# Substitutions in a minibinder against a DUF427 protein

Target, a DUF427 domain-containing protein from uncultured Planktomarina sp.: MTNHIKVRALAGAWSIRAAGSVIAETYSALELIECDYDPVIYFPRDDIAMAFMDYTDKMSHCPHKGDARYFSIITKNGPIDNVAWSYESPDADMRQIKDHLAFYPNDKIVIEHV

Starting minibinder, 78 residues long: RIYIEKESFEVIMKAVFEAKKAEDLIKAIKEVAKEKGVDVDVEKYSEFIERLVKSFPKAKRLLAKTFSFGLGLYDLNQ

Co-folded model of the target and the binder:
Amino acid sequence: MTNHIKVRALAGAWSIRAAGSVIAETYSALELIECDYDPVIYFPRDDIAMAFMDYTDKMSHCPHKGDARYFSIITKNGPIDNVAWSYESPDADMRQIKDHLAFYPNDKIVIEHV
Amino acid sequence: RIYIEKESFEVIMKAVFEAKKAEDLIKAIKEVAKEKGVDVDVEKYSEFIERLVKSFPKAKRLLAKTFSFGLGLYDLNQ
Repeated sequence: MTNHIKVRALAGAWSIRAAGSVIAETYSALELIECDYDPVIYFPRDDIAMAFMDYTDKMSHCPHKGDARYFSIITKNGPIDNVAWSYESPDADMRQIKDHLAFYPNDKIVIEHV
Repeated sequence: RIYIEKESFEVIMKAVFEAKKAEDLIKAIKEVAKEKGVDVDVEKYSEFIERLVKSFPKAKRLLAKTFSFGLGLYDLNQ
């Protein structure tokens, strides 16, 4: 089951822009690869401007990763709702992504290799 | 869920950029607000401001990256 999920360290600097502002930059990004899905990039919580991140009421469950908590981003144009998530108590095999957030890219959120 | 009016958000971000230390943030907000003619209710946004104070070096560093890549926030130095 979980052997089809791979987590690897990404080289170089990665950043996130939300409504034009840089809210995260890290040299320690992780890539989660799940065979039927596009890769997802996880940013260490310590490298994110968490002052701009609000928990929401949205939650989800992955049998392999555990329970996800969701966040909205405070921006100049109002909140961008439910666009980030974190597995705060992941299953043991997924411990690498603990204390990381992943983001949905969209017209207001840009994930870049710098 | 925190909602911040656009003009107040821009004042607060410019204040983060201009303040030298976290303890100067409220003073910087009031100064920038006066300069721009924007009424910013610091008490209304106190939770967001407190978060910025607690993480001030990170918030300031990331905001500087925004300016370095030629984003619209760079123009707030005017």

The target site combines strands carrying R17, S21 to E25, D54 and I74, a largely helical stretch from R45 to F52, and neighboring loops. The binder meets it with its N-terminal loop and helices 1 and 3.

All structures and outcomes here are computed, and none is confirmed by experiment. Each step makes substitutions in the parent, the best binder so far.

## Step 1: F9K and K65F

Binder F9, in helix 1, rests against target F52 and I74 to K76, while K65, in helix 3, forms a salt bridge with target E25. What do F9K and K65F do together?

The variant ranks far worse and cannot be placed reliably on the target. Putting a charge on a hydrophobic patch and removing a charge pair could each be responsible.

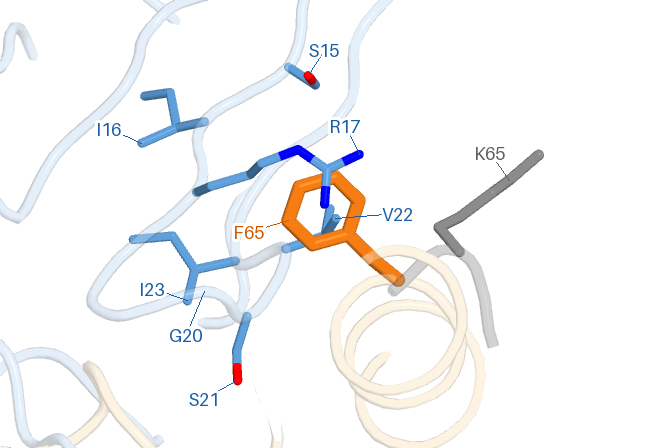
K65F overlaid on the parent's pose, with the old side chain gray, the new one orange, and target residues including R17, S21 and V22 blue. Dashes in these pictures mark polar contacts in a single prediction; the discussion ignores those that don't recur across predictions.

## Step 2: K58R

In helix 3, binder K58 hydrogen-bonds to the target backbone at D46 and I48. How does K58R, which keeps the charge, compare?

Predicted binding is far weaker. R58 only grazes target D46 to I48, and contacts with target V22 and R17 disappear elsewhere. Arginine's broad guanidinium group may not fit where lysine's compact tip does.

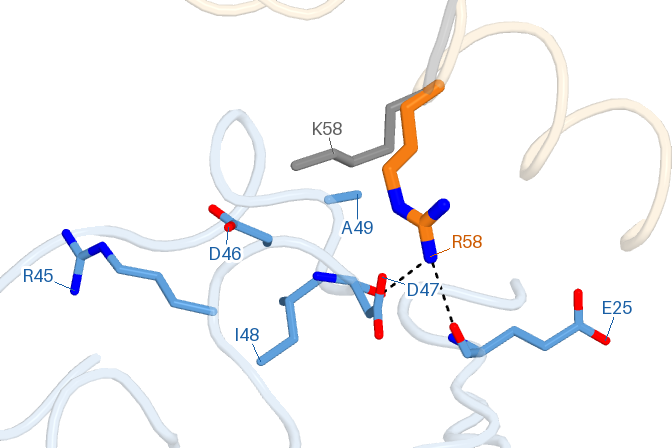
K58R beside target D46, D47 and I48.

## Step 3: R1L and T66I

The binder's N-terminal R1 touches target P79 and pairs with D81. Its T66, in helix 3, touches target S21 and hydrogen-bonds to the V22 backbone. What follows from R1L with T66I?

The pair is computed to be highly unfavorable, leaving no dependable binding arrangement. Neither new side chain can make the old polar bonds, so either may be at fault.

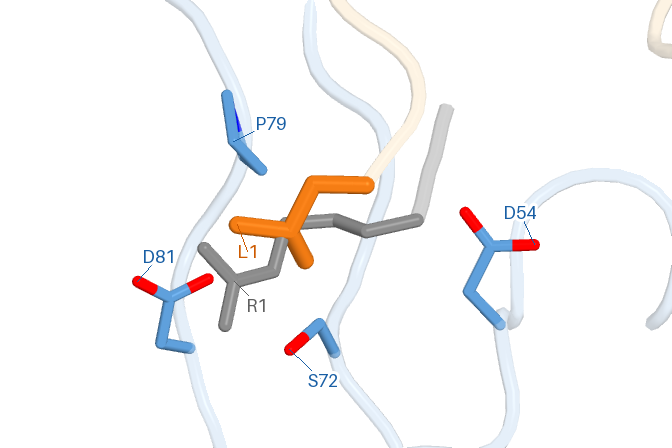
R1L near target P79 and D81.

## Step 4: S55E, K58R and G70Q

Along binder helix 3, S55 grazes target A51, K58 bonds to target D46 and I48, and G70 has no steady partner. Where do S55E, K58R and G70Q leave the design?

It ranks about the same, and the parent stays. E55 hydrogen-bonds to the target backbone at M50 and A51, while R58 bonds to target D46 and Q70 brushes target G20 and K76. The glutamate's bonds plausibly offset the arginine's cost.

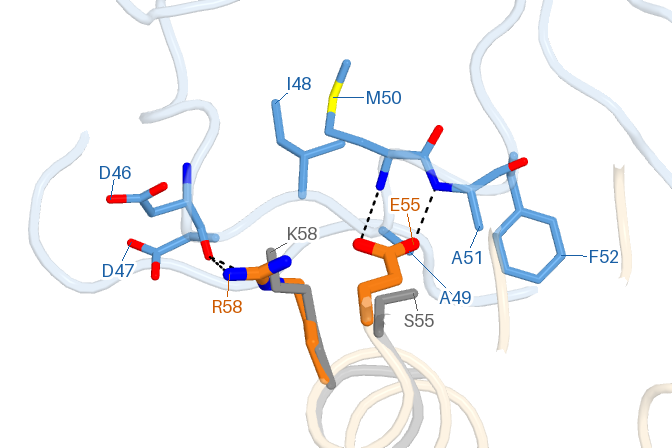
K58R and S55E beside target D46, I48, M50 and A51.

## Step 5: K58R and L71Y

Unlike K58, with its bonds to target D46 and I48, binder L71 in helix 3 makes no lasting contact. What happens when L71Y accompanies K58R?

This variant ranks worse. Y71 finds no steady partner either, and R58 touches target I48 without bonding to its backbone, a possible source of the loss.

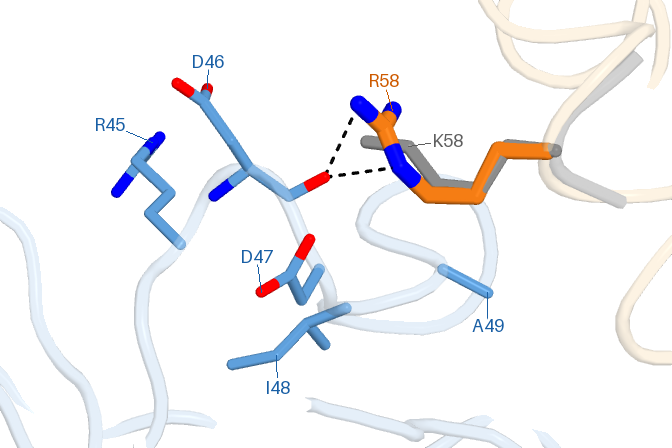
K58R against target R45 to A49.

## Step 6: A28K, S55E and F69E

Binder A28, in helix 2, lies outside the interface, S55 skims target A51, and F69, in helix 3, leans on target R17 and V114. How do A28K, S55E and F69E fare?

Predicted binding is far stronger, and this becomes the parent. E55 again bonds to the target backbone at M50 and A51, E69 forms a salt bridge with target R17, and binder F48 and K58 gain packing. Binder K28 has no steady contact, so the glutamates probably drive the gain, though their shares cannot be separated.

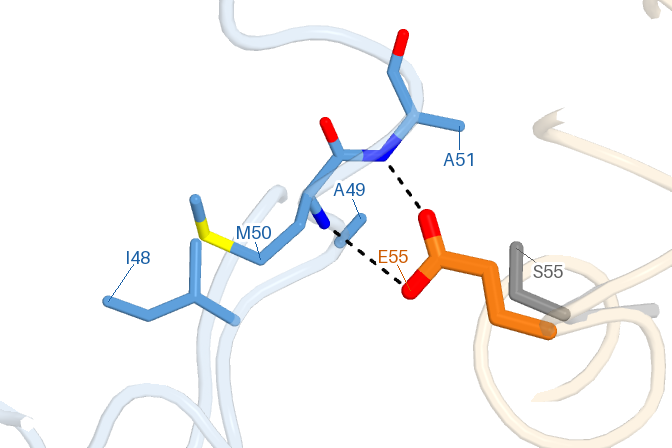
S55E next to target A49, M50 and A51.

## Step 7: K58R

Binder K58 now packs against target D47 and I48 as well as making its backbone bonds. What does K58R do in this setting?

The design ranks far worse. R58 keeps the bond to target D46 but loses that to I48, and binder F48 leaves target A51. This isolated change suggests that the site needs lysine's geometry beyond its charge.

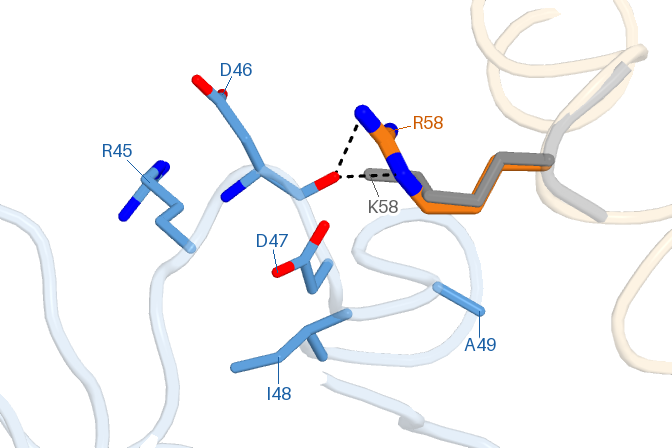
K58R among target D46, D47 and I48.

## Step 8: F9N, E55D and K65N

Binder F9 covers target F52 and I74, E55 bonds to target M50 and A51, and K65 pairs with target E25. What is the effect of F9N, E55D and K65N?

The set is computed to be strongly unfavorable, and the binder shifts. N9 retains only target K76, D55 bonds only to target M50, and N65 loses the salt bridge. Any of these shorter side chains could contribute.

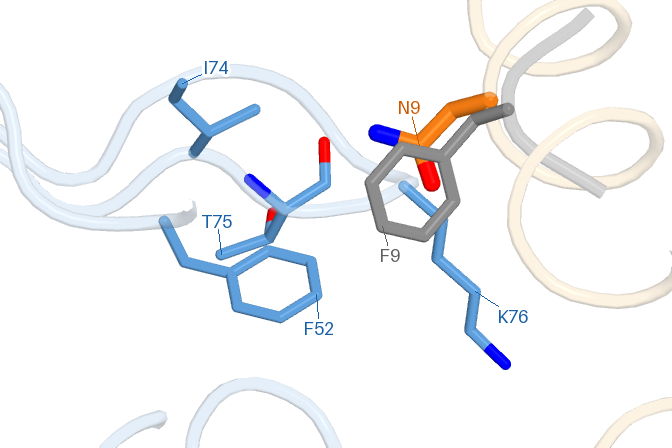
F9N facing target F52, I74 and K76.

## Step 9: R51I, T66D and E69Q

In helix 3, binder R51 pairs with target D54 and bonds to the target backbone at A51 and M53. Binder T66 bonds to target V22, and E69 pairs with target R17. How does the design respond to R51I, T66D and E69Q?

It ranks far worse, and no trustworthy complex emerges. Lost polar bonds are a likely cause: isoleucine and glutamine cannot form salt bridges, and aspartate lacks threonine's hydrogen-bond donor.

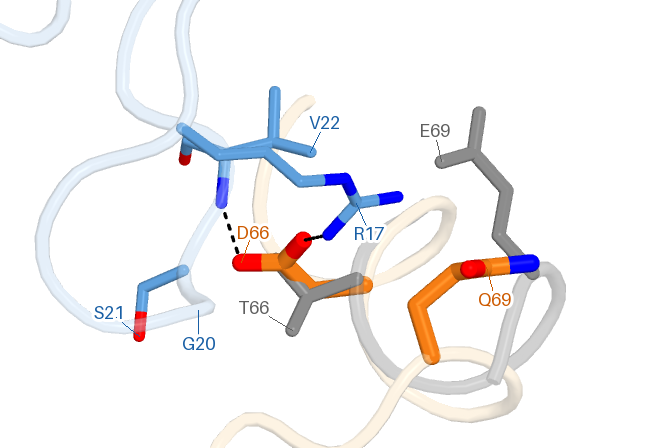
T66D and E69Q near target R17, S21 and V22.

## Step 10: M13Y

Binder M13, in helix 1, lies against target F52. What does M13Y bring?

Predicted binding is essentially unchanged, so the parent is kept. Y13 instead touches and hydrogen-bonds to target S21, while binder L62 trades target V22 and I23 for E25. Gains and losses appear to cancel.

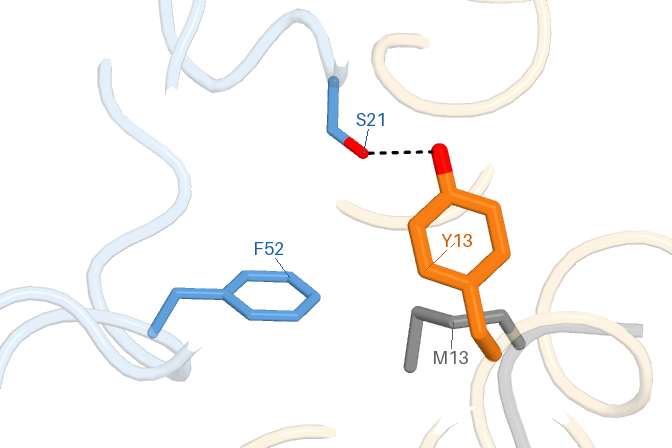
M13Y with target S21 and F52.

## Step 11: T66S and G70Q

Binder T66 touches target S21 and bonds to the V22 backbone, whereas binder G70 has no regular contact. What comes of T66S with G70Q?

The pair ranks better and is carried forward. S66 keeps the hydrogen bond without the packing, and Q70 finds no steady partner. A hydroxyl seems sufficient at position 66, but the contacts do not explain the gain.

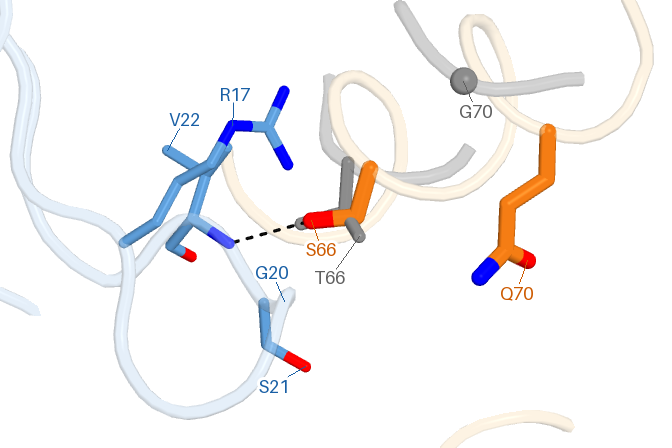
T66S and G70Q beside target G20, S21 and V22.

## Step 12: I2K and M13L

In the binder's opening loop, I2 makes a backbone hydrogen bond to target D54 and packs against D54 and I74. Binder M13 touches target F52. How do I2K and M13L compare?

Predicted binding is weaker. L13 still meets target F52, but K2 only brushes its former partners, making the loosened loop the likelier cause.

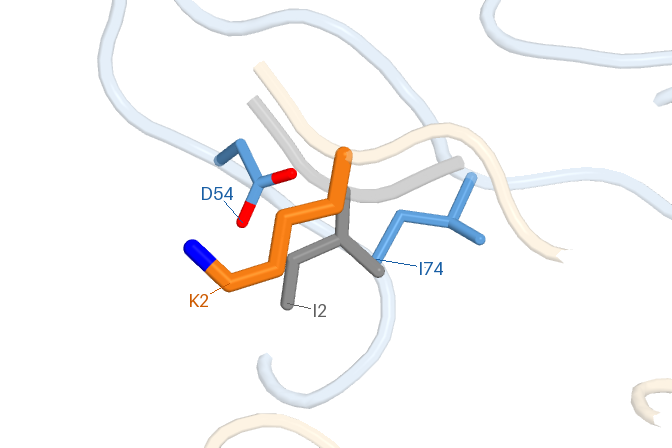
I2K near target D54 and I74.

## Step 13: E55D and K58Q

The target backbone bonds to binder E55 through M50 and A51, and to binder K58 through D46 and I48. What do E55D and K58Q change?

Together they rank far worse. The bonds to target A51 and I48 vanish, as does binder R51's bond to target A51. Shorter reach may explain this, along with the lost positive charge.

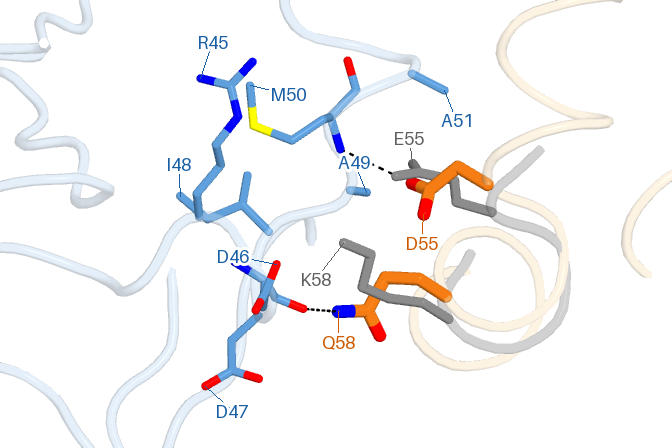
E55D and K58Q beside target D46, I48, M50 and A51.

## Step 14: I4R, F48H and K65L

Binder loop residue I4 touches target I74, F48 in helix 3 covers target F52 and I74, and K65 pairs with target E25. What results from I4R, F48H and K65L?

They are computed to be very unfavorable, and the binder's placement becomes uncertain. Polar groups on the hydrophobic patch, the missing salt bridge, or both could account for it.

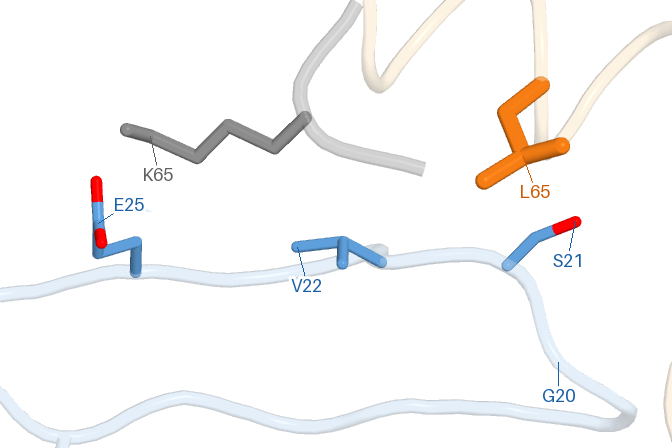
K65L overlaid on the parent's pose, near target V22 and E25.

## Step 15: I2K and L62I

Binder I2 holds target D54 and I74, while L62, in helix 3, sits against target V22 to A24 and A49. How does I2K fare with L62I?

Predicted binding is much weaker. K2 merely grazes target D54, and I62 exchanges target A24 for I48. Binder K58 gains a backbone bond to target R45, but binder R51 loses its bond to target M53. Isoleucine's branching may disturb the helix's seating, though its effect is not isolated.

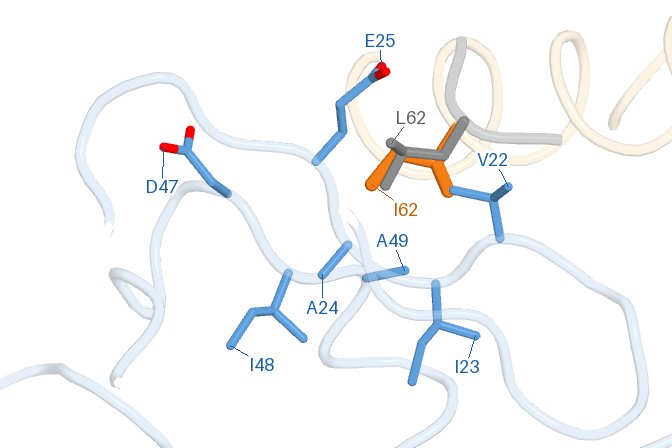
L62I among target V22, I23, A24, I48 and A49.

## Step 16: A59V

Binder A59, in helix 3, has no steady contact with the target. What does A59V do?

It is computed to be favorable and is kept. V59 reaches target F52, although binder L52 loses target A51 and F52, and binder E55 stops packing against target A51. Valine's extra methyl groups probably fill space beside the aromatic ring.

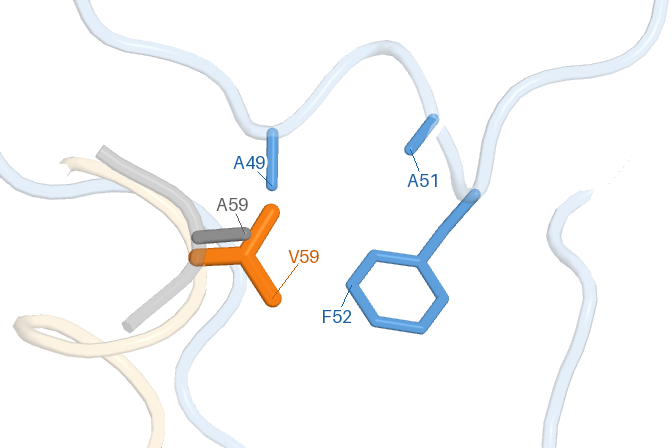
A59V beside target A49, A51 and F52.

## The final design and what the target wants

The best design comes from step 16, carries A28K, S55E, A59V, T66S, F69E and G70Q, and ranks far better than the start.

Final sequence: RIYIEKESFEVIMKAVFEAKKAEDLIKKIKEVAKEKGVDVDVEKYSEFIERLVKEFPKVKRLLAKSFSEQLGLYDLNQ

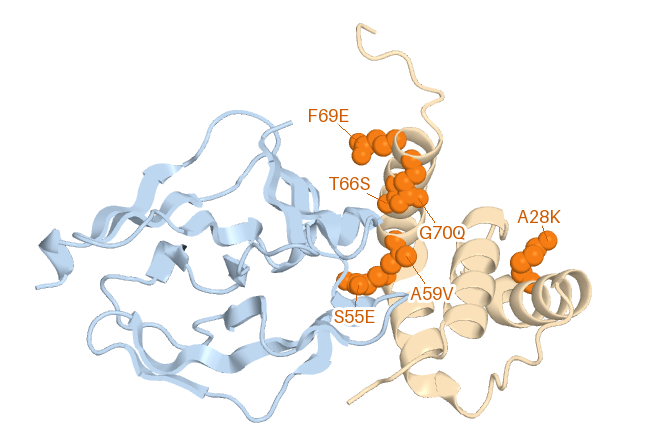
The final complex, with the target pale blue, the binder pale orange, and side chains that differ from the start as orange spheres.

The predictions favor hydrophobic cover over target F52 and I74, supplied by binder I2, I4, F9, M13, F48 and V59, with binder L62 against target V22 to A24. Binder position 13 also tolerates tyrosine.

Along binder helix 3, they favor polar side chains that reach the target backbone: R51, E55, K58 and a hydroxyl at position 66. Salt bridges complete the modelled interface, joining binder R51, K65 and E69 to target D54, E25 and R17, respectively.

The clearest substitution to avoid is K58R, which ranks far worse alone in different parents. Combined substitutions also argue, less directly, against shortening binder E55, changing binder L62 to isoleucine, removing the salt bridges, or placing polar side chains over the hydrophobic patch.